The target is the capsid protein of Circular genetic element sp.

Target sequence: MTKGVSVTSSIITISGQTTELVPGTMEQEQVPLSLDILNREVLLIYAIDMNVQNPDALAGTNTFTEASLSSTSRTTLGRISDTNVMGFASKAIRAGGFVDGGVGFMEVSPETPTANSLDYIGIVSTNDFFVQVQGFQNVGVKQVDWRIWCARAKVTADIYAALVQGETLSA

Starting binder: DLEQLLAIIQELLRELQREERRINRQIARAKRRIRANQGGGDNEQYVQQIEELRRQRQQIQQEMRIAQIILIIILELLA

Here is the predicted structure of the unmutated complex.
């Protein structure tokens, strides 16, 4: 338990599916929350699961499906190095750089806390969060299925200010 | 005085939330137009509209964060 954080609900799940509208153009879904932001209410995220759709297997081409989950709106797909990004997933099929008939497969998934972890992995201090998906060099649109495990909490003023300041700098 | 400033900041936050909801509705409308074209129409104008609206949403969220910090400071001074 982090000092200054008081959990006010049981753990619940929020889940969804986010699909590109135009192949290769990042799509972002806004997921509304009912947080009382005037009273320092936040959402604690304990776990994130993101299942990206397999990219196309196209000879001579490197294809990707990537997704991110962020606390604030983005204009580009997120990376874990971005302060507002709490999860990232990727699948790739690399057929452009291998000798005849060979392909490479790569996958990145959000990290899950160990069984010994009782703490949250992210905090949302806004009244929504966002999921992004983007495919690269696929023929059709790609999607991500996602789920978060979360709870409501109230935080002290100093913690809330720090969270809000951090999100401002990452935007 | 601090109570007047508190009321001003609270109303600013409510106004920013209303504006963000308006932007989200505009984004939803543009997405429906793209879906109606079944991905085969000329969607470039709607894609560009969504990108501009997302930039506006980012700016509003930044303004909300600044207002939230000010609110917290005022509430601590009044405590």
């Amino acid at each position: 338990m982090t000092k200054g954080v008081s959990v006010t609900s049981s753990i619940i799940t929020i889940s969804g599916q986010t699909t590109e509208l135009v192949p290769g153009t990042m799509e972002q879904e806004q997921v509304p929350l009912s947080l009382d932001i005037l009273n320092r209410e936040v959402l604690l995220i304990y776990a994130i699961d993101m299942n990206v759709q397999n990219p196309d297997a196209l000879a001579g081409t490197n294809t990707f499906t990537e997704a991110s989950l962020s606390s604030t709106s983005r204009t580009t797909l997120g990376r874990i190095s971005d302060t507002n990004v709490m999860g990232f997933a990727s699948k790739a099929i690399r057929a452009g750089g291998f000798v005849d008939g060979g392909v490479g497969f790569m996958e990145v998934s959000p990290e899950t806390p160990t069984a010994n972890s009782l703490d949250y992995i992210g905090i949302v201090s806004t009244n929504d969060f966002f999921v992004q998906v983007q495919g690269f060099q696929n023929v059709g649109v790609k999607q991500v299925d996602w789920r978060i495990w979360c709870a409501r909490a109230k935080v002290t003023a100093d913690i809330y200010a720090a969270l809000v300041q951090g999100e401002t700098l990452s935007a | 005085d601090l109570e007047q400033l508190l009321a001003i900041i609270q109303e600013l936050l409510r106004e920013l939330q209303r504006e963000e909801r308006r932007i989200n509705r505009q984004i939803a409308r543009a997405k429906r137009r793209i879906r109606a074209n079944q991905g085969g129409g000329d969607n470039e104008q709607y894609v560009q509209q969504i990108e501009e609206l997302r930039r506006q949403r980012q700016q509003i969220q930044q303004e909300m964060r600044i207002a939230q910090i000010i609110l917290i400071i005022i509430l601590e001074l009044l405590a």

Every structure and outcome here is a computed prediction, and none has been measured in a laboratory.

## E76L

Binder E76, on helix 2, rests against target A157. What does E76L do?

Result: The swap is predicted to be harmful, so the starting design remains the incumbent, the best so far. Leucine only grazes A157, suggesting that a more hydrophobic side chain need not fit better.

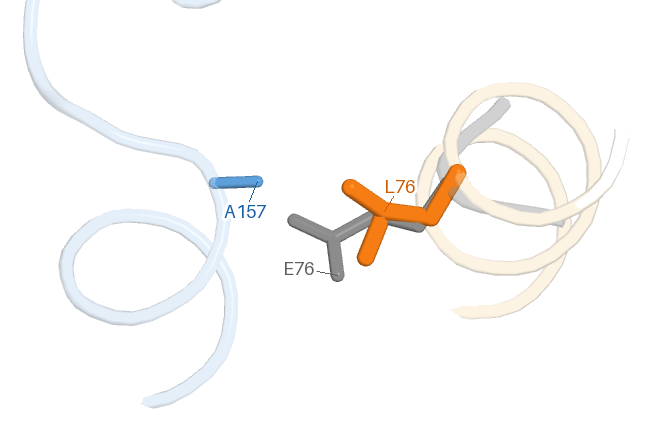
E76L beside target A157, with the old side chain gray, the new one orange and the target blue. Each close-up shows one of several predicted models, with close polar atoms joined by dashes; some don't hold up in repeat predictions, and the text doesn't count them.

## I69L

Binder I69, on helix 2, touches target V164 and Q165. How does I69L fare?

Result: It is predicted to be harmful and is dropped. Leucine keeps V164 but loses Q165, so the position of the side chain's branch may matter.

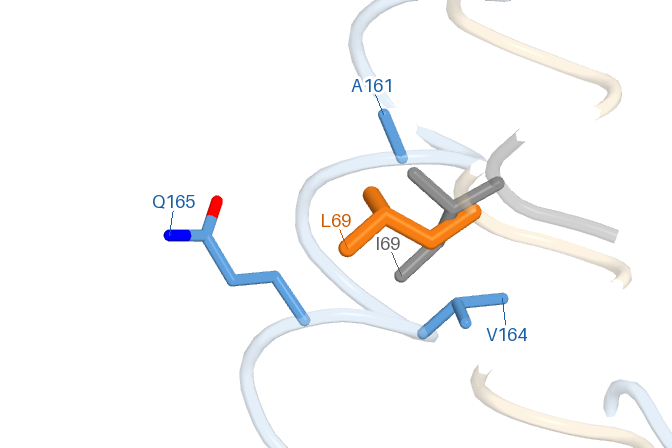
I69L with target A161, V164 and Q165.

## L6Y

Binder L6, on helix 1, has no consistent target contact. Does L6Y matter?

Result: The prediction is harmful, and the incumbent stays. Tyrosine finds no partner either, and binder Q58 loses target R74. The contacts leave the cause unclear.

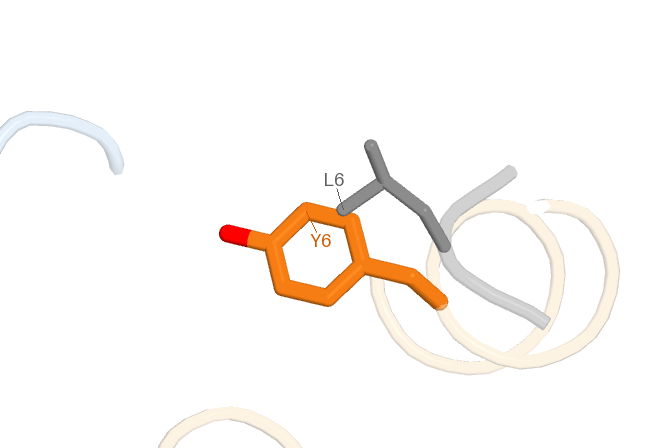
L6Y, with no target residue near enough to draw.

## I69P

What about I69P, at the binder position that meets target V164 and Q165?

Result: This swap is predicted to be very harmful and is discarded. The mutant cannot be placed reliably on the target, probably because proline, lacking a backbone hydrogen-bond donor, disrupts helix 2.

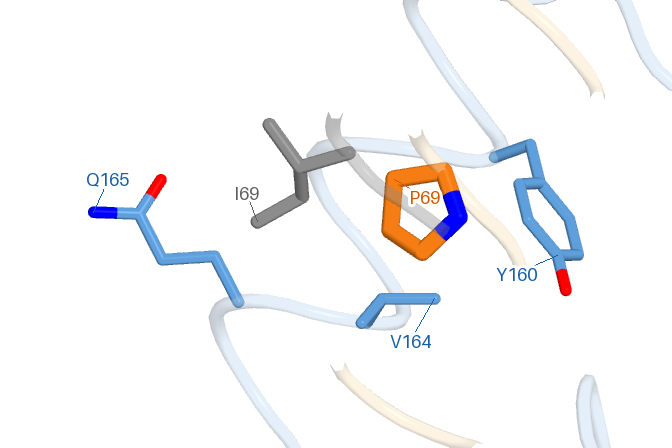
I69P with target Y160, V164 and Q165.

## K31F

Binder K31, on helix 1, lies against target L21, forms a salt bridge with E27 and hydrogen-bonds to the Q28 backbone. What follows from K31F?

Result: It is predicted to be very harmful, so lysine stays. The binding arrangement becomes uncertain. Phenylalanine could cover a leucine, but its inability to replace the polar bonds may be costly.

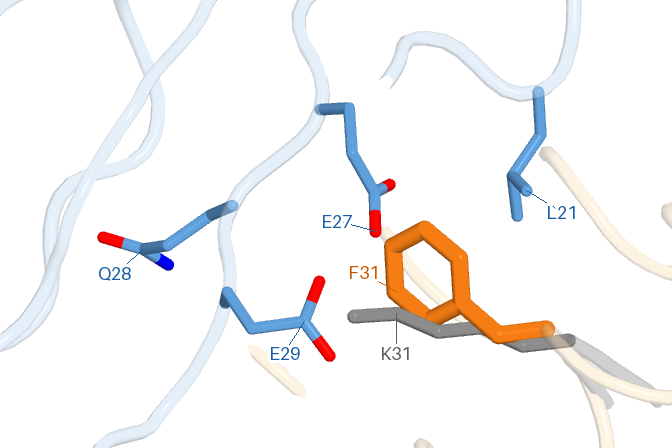
K31F overlaid on the incumbent's pose, with target L21, E27, Q28 and E29.

## R35Y

A helical turn along, binder R35 also touches target L21. How does R35Y compare?

Result: The swap is predicted to be harmful and is set aside. Tyrosine keeps L21, contacts target T19 and hydrogen-bonds to its backbone. However, binder K31 and R54 lose their bonds to the backbone of target Q28 and M26, respectively, which may outweigh the gains here and elsewhere.

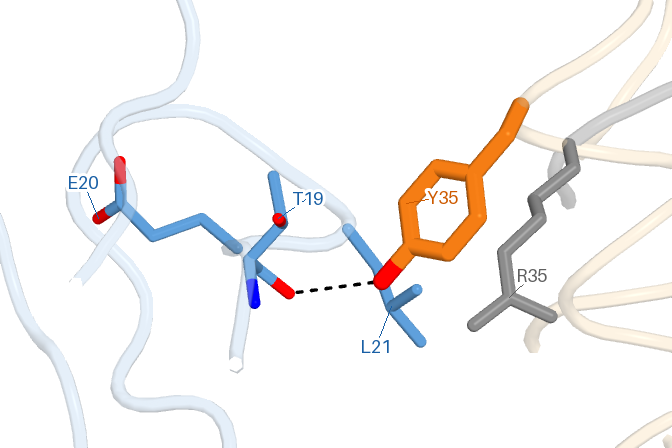
R35Y with target T19, E20 and L21.

## K31R

K31R retains the positive charge facing target L21, E27 and Q28. What happens?

Result: It is predicted to be very harmful, leaving the incumbent in place. No dependable pose emerges. With both arginine and phenylalanine disfavored, the site seems to need lysine's shape as well as its charge.

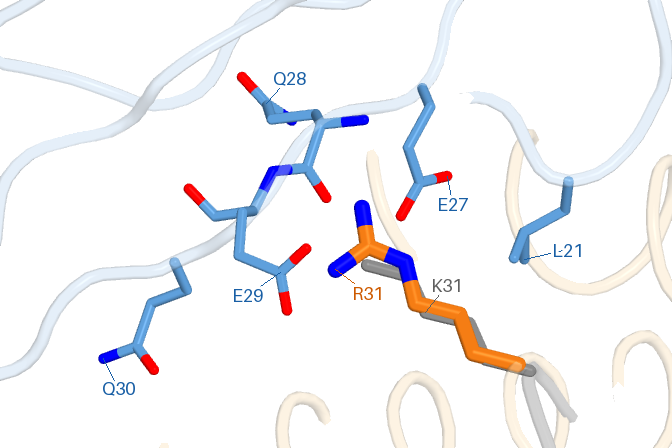
K31R overlaid on the incumbent's pose, with target L21 and E27 through Q30.

## N24Q

Binder N24, on helix 1, sits against target Q30. What does lengthening it through N24Q do?

Result: The swap is predicted to be very harmful and is rejected. Glutamine still touches Q30, but binder L13, Q58 and Q61 lose target L38, R74 and T72, respectively. The extra length may nudge both helices out of position.

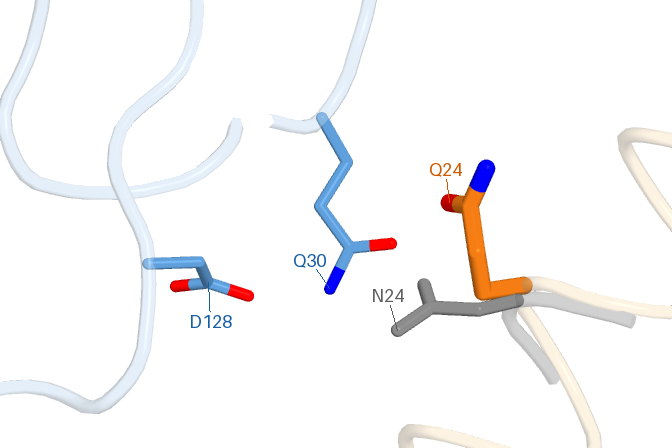
N24Q with target Q30 and D128.

## N24H

And N24H, which puts a ring at the same contact with target Q30?

Result: This too is predicted to be very harmful, so asparagine stays. Histidine hydrogen-bonds to Q30, while binder R57 leaves target S73 for Q30. Both replacements are larger than asparagine, suggesting limited room.

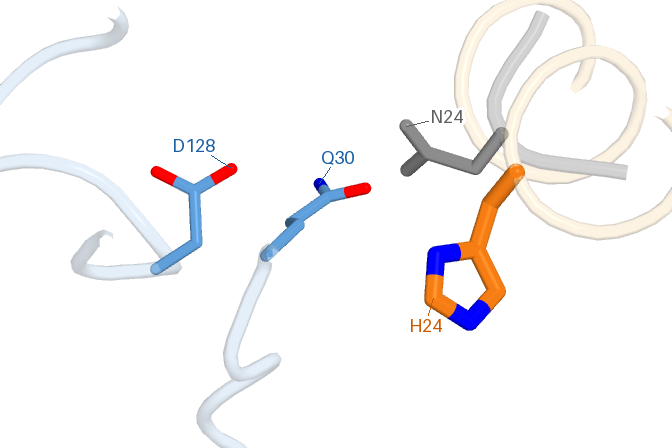
N24H with target Q30 and D128.

## L71F

Binder L71, on helix 2, meets target L38. What is the effect of L71F?

Result: The prediction is very harmful, and leucine is retained. Phenylalanine still reaches L38, but binder L13 loses it, and binder R54 and R57 lose contacts farther away. The ring may crowd a shared hydrophobic patch.

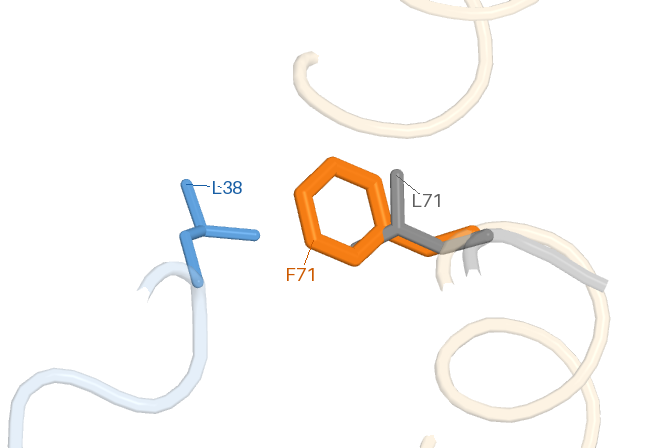
L71F with target L38.

## E20W

Binder E20, on helix 1, lies near target D128, another negative charge. How does E20W fare?

Result: It is predicted to be harmful and is not kept. Tryptophan lies against target P32, N127 and D128, but binder R54 loses its bond to the target M26 backbone and its packing against Q28. The bulk may cost more than removing the repulsion gains.

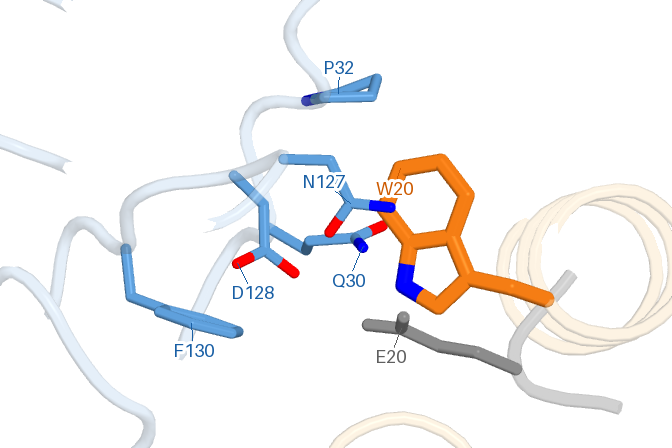
E20W with target Q30, P32, N127, D128 and F130.

## Q17K

Binder Q17, on helix 1, leans on target I37. What does Q17K change?

Result: The swap is predicted to be very harmful, and the incumbent stands. Lysine leaves I37 and only brushes target N127, while binder L13 loses target L38. A charge may be poorly suited to this hydrophobic loop.

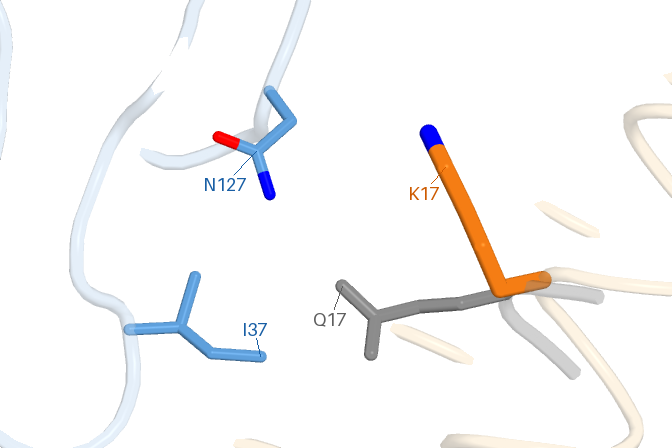
Q17K with target I37 and N127.

## R14L

Binder R14, on helix 1, makes only glancing contact with target L38. What comes of R14L?

Result: It is predicted to be harmful, so arginine remains. Leucine holds no lasting target contact, perhaps because it is too short to reach.

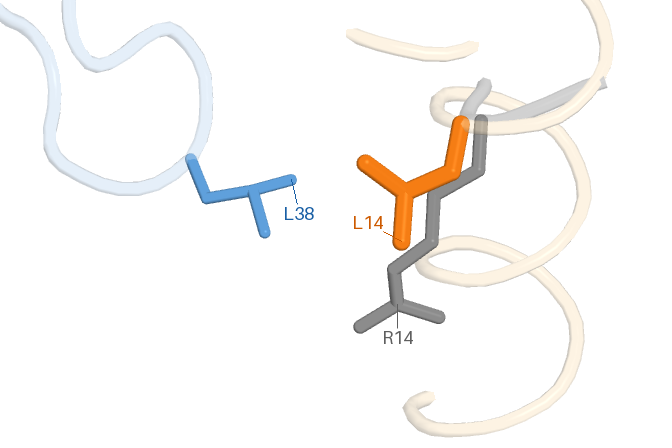
R14L with target L38.

## I34T

Binder I34, on helix 1, rests on target L21. How does I34T compare?

Result: This swap is predicted to be very harmful and is dropped. Threonine still touches L21, but binder R54, R57 and Q58 lose contacts. A smaller, more polar side chain probably anchors this end less well.

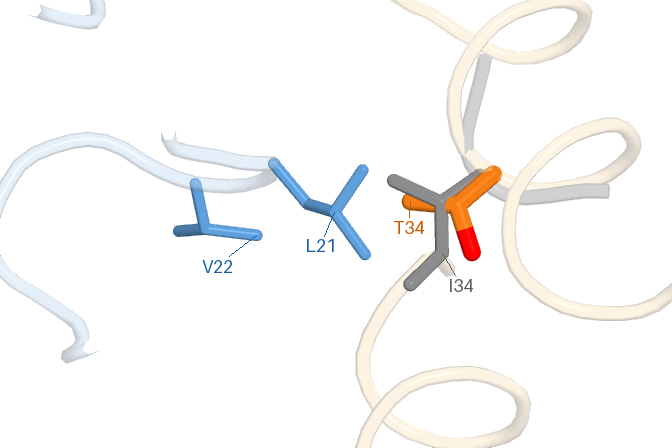
I34T with target L21 and V22.

## I34K

What if I34K places a long, charged side chain at that contact with target L21?

Result: Again the prediction is very harmful, and isoleucine stays. The mutant has no reliable placement. Together with I34T, this suggests that L21 needs a hydrophobic partner here.

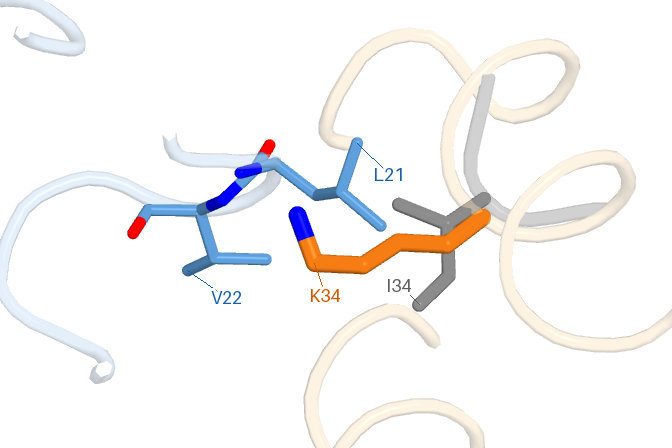
I34K overlaid on the incumbent's pose, with target L21 and V22.

## R21N

Binder R21, on helix 1, has no consistent target contact. Does R21N matter?

Result: It is predicted to be helpful, and this mutant becomes the incumbent. Asparagine also has no steady partner, and binder I69 loses target Q165, so the contacts do not explain the gain.

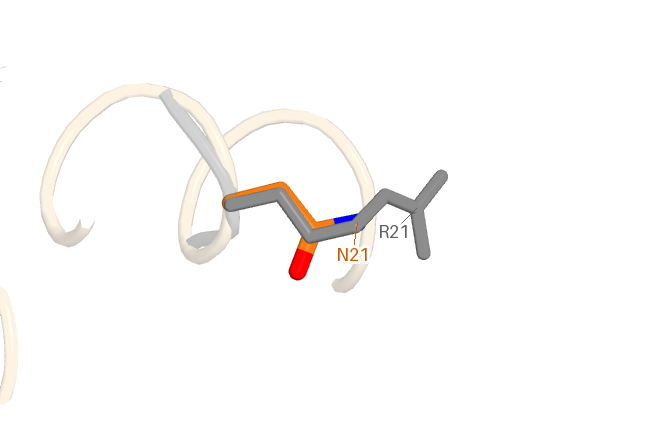
R21N, with no target residue near enough to draw.

## E20K

With R21N in place, binder E20 still sits near the like charge of target D128. What does E20K do?

Result: The swap is predicted to be helpful, making R21N + E20K the incumbent. Lysine forms a salt bridge with D128 and hydrogen-bonds to the target T126 backbone. Binder Q61 gains hydrogen bonds to T126 and D128, and binder R65 to target S71, though binder Q58 and I72 lose some packing. Unlike tryptophan, lysine turns repulsion into attraction with a slim side chain, which likely explains the difference.

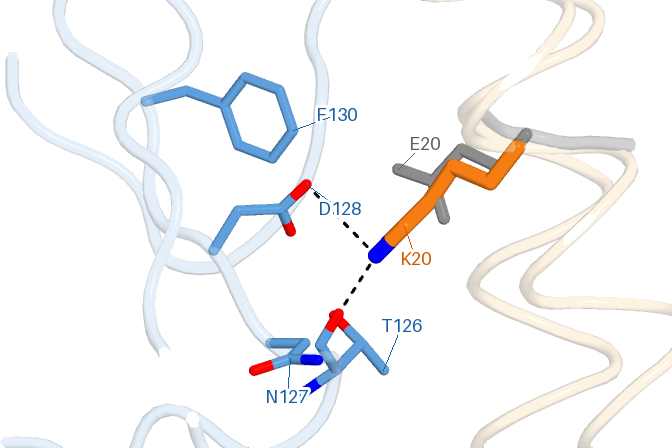
E20K with target T126, N127, D128 and F130.

## Q68Y

Binder Q68, on helix 2, nestles against target S125 and Y160, hydrogen-bonding to both side chains and the S125 backbone. How does Q68Y fare?

Result: It is predicted to be very harmful, so the incumbent holds. The mutant's pose is uncertain. Tyrosine probably cannot reproduce the bonds of glutamine's amide in the same space.

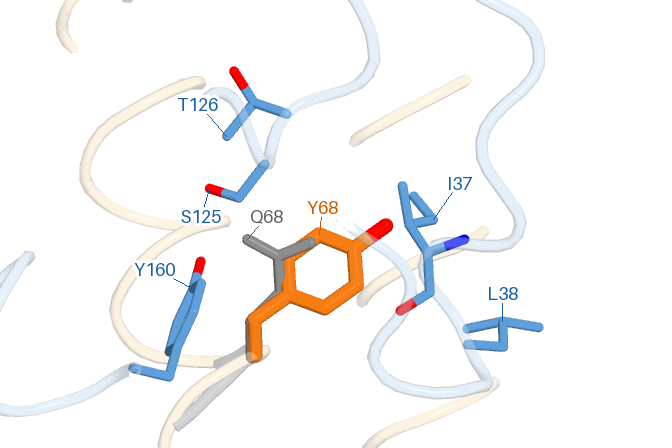
Q68Y overlaid on the incumbent's pose, with target I37, L38, S125, T126 and Y160.

## Which design is best overall?

The best is R21N + E20K, predicted to be far better than the start, with a confidently modelled interface.

Final binder: DLEQLLAIIQELLRELQREKNRINRQIARAKRRIRANQGGGDNEQYVQQIEELRRQRQQIQQEMRIAQIILIIILELLA

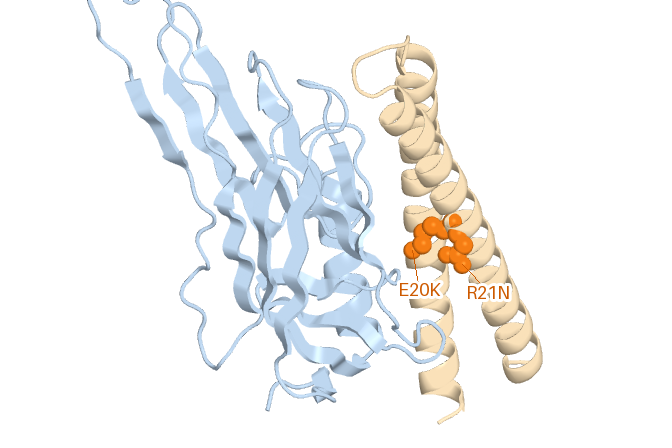
The final complex, with the target pale blue, the binder pale orange and the side chains changed by R21N + E20K as orange spheres.

## What does this target want from a binder?

On helix 1, the predictions favor lysine at binder position 20, facing target D128, and compact asparagine at 24, against target Q30. Around target L21 and E27, they favor lysine specifically at binder 31, hydrophobic isoleucine at 34 and arginine over tyrosine at 35. Asparagine is preferred to arginine at binder 21, for no evident reason.

Target L38 is covered by binder Q10, L13, R14 and L71, with long arginine preferred at 14 and leucine over a ring at 71. Nearby, neutral glutamine suits binder 17 better than lysine.

On helix 2, the predictions favor an amide at binder 68 for target S125 and Y160, isoleucine at 69 for target V164, and glutamate at 76 for target A157. Binder R54, R57, Q58, Q61 and R65 supply a polar network and I72 adds hydrophobic contact, although none of these was swapped.

The predictions argue against a negative charge beside target D128, proline within helix 2, polar replacements at binder 34 and new aromatic rings at the positions tried. Even conservative swaps such as K31R and N24Q can carry a large predicted cost.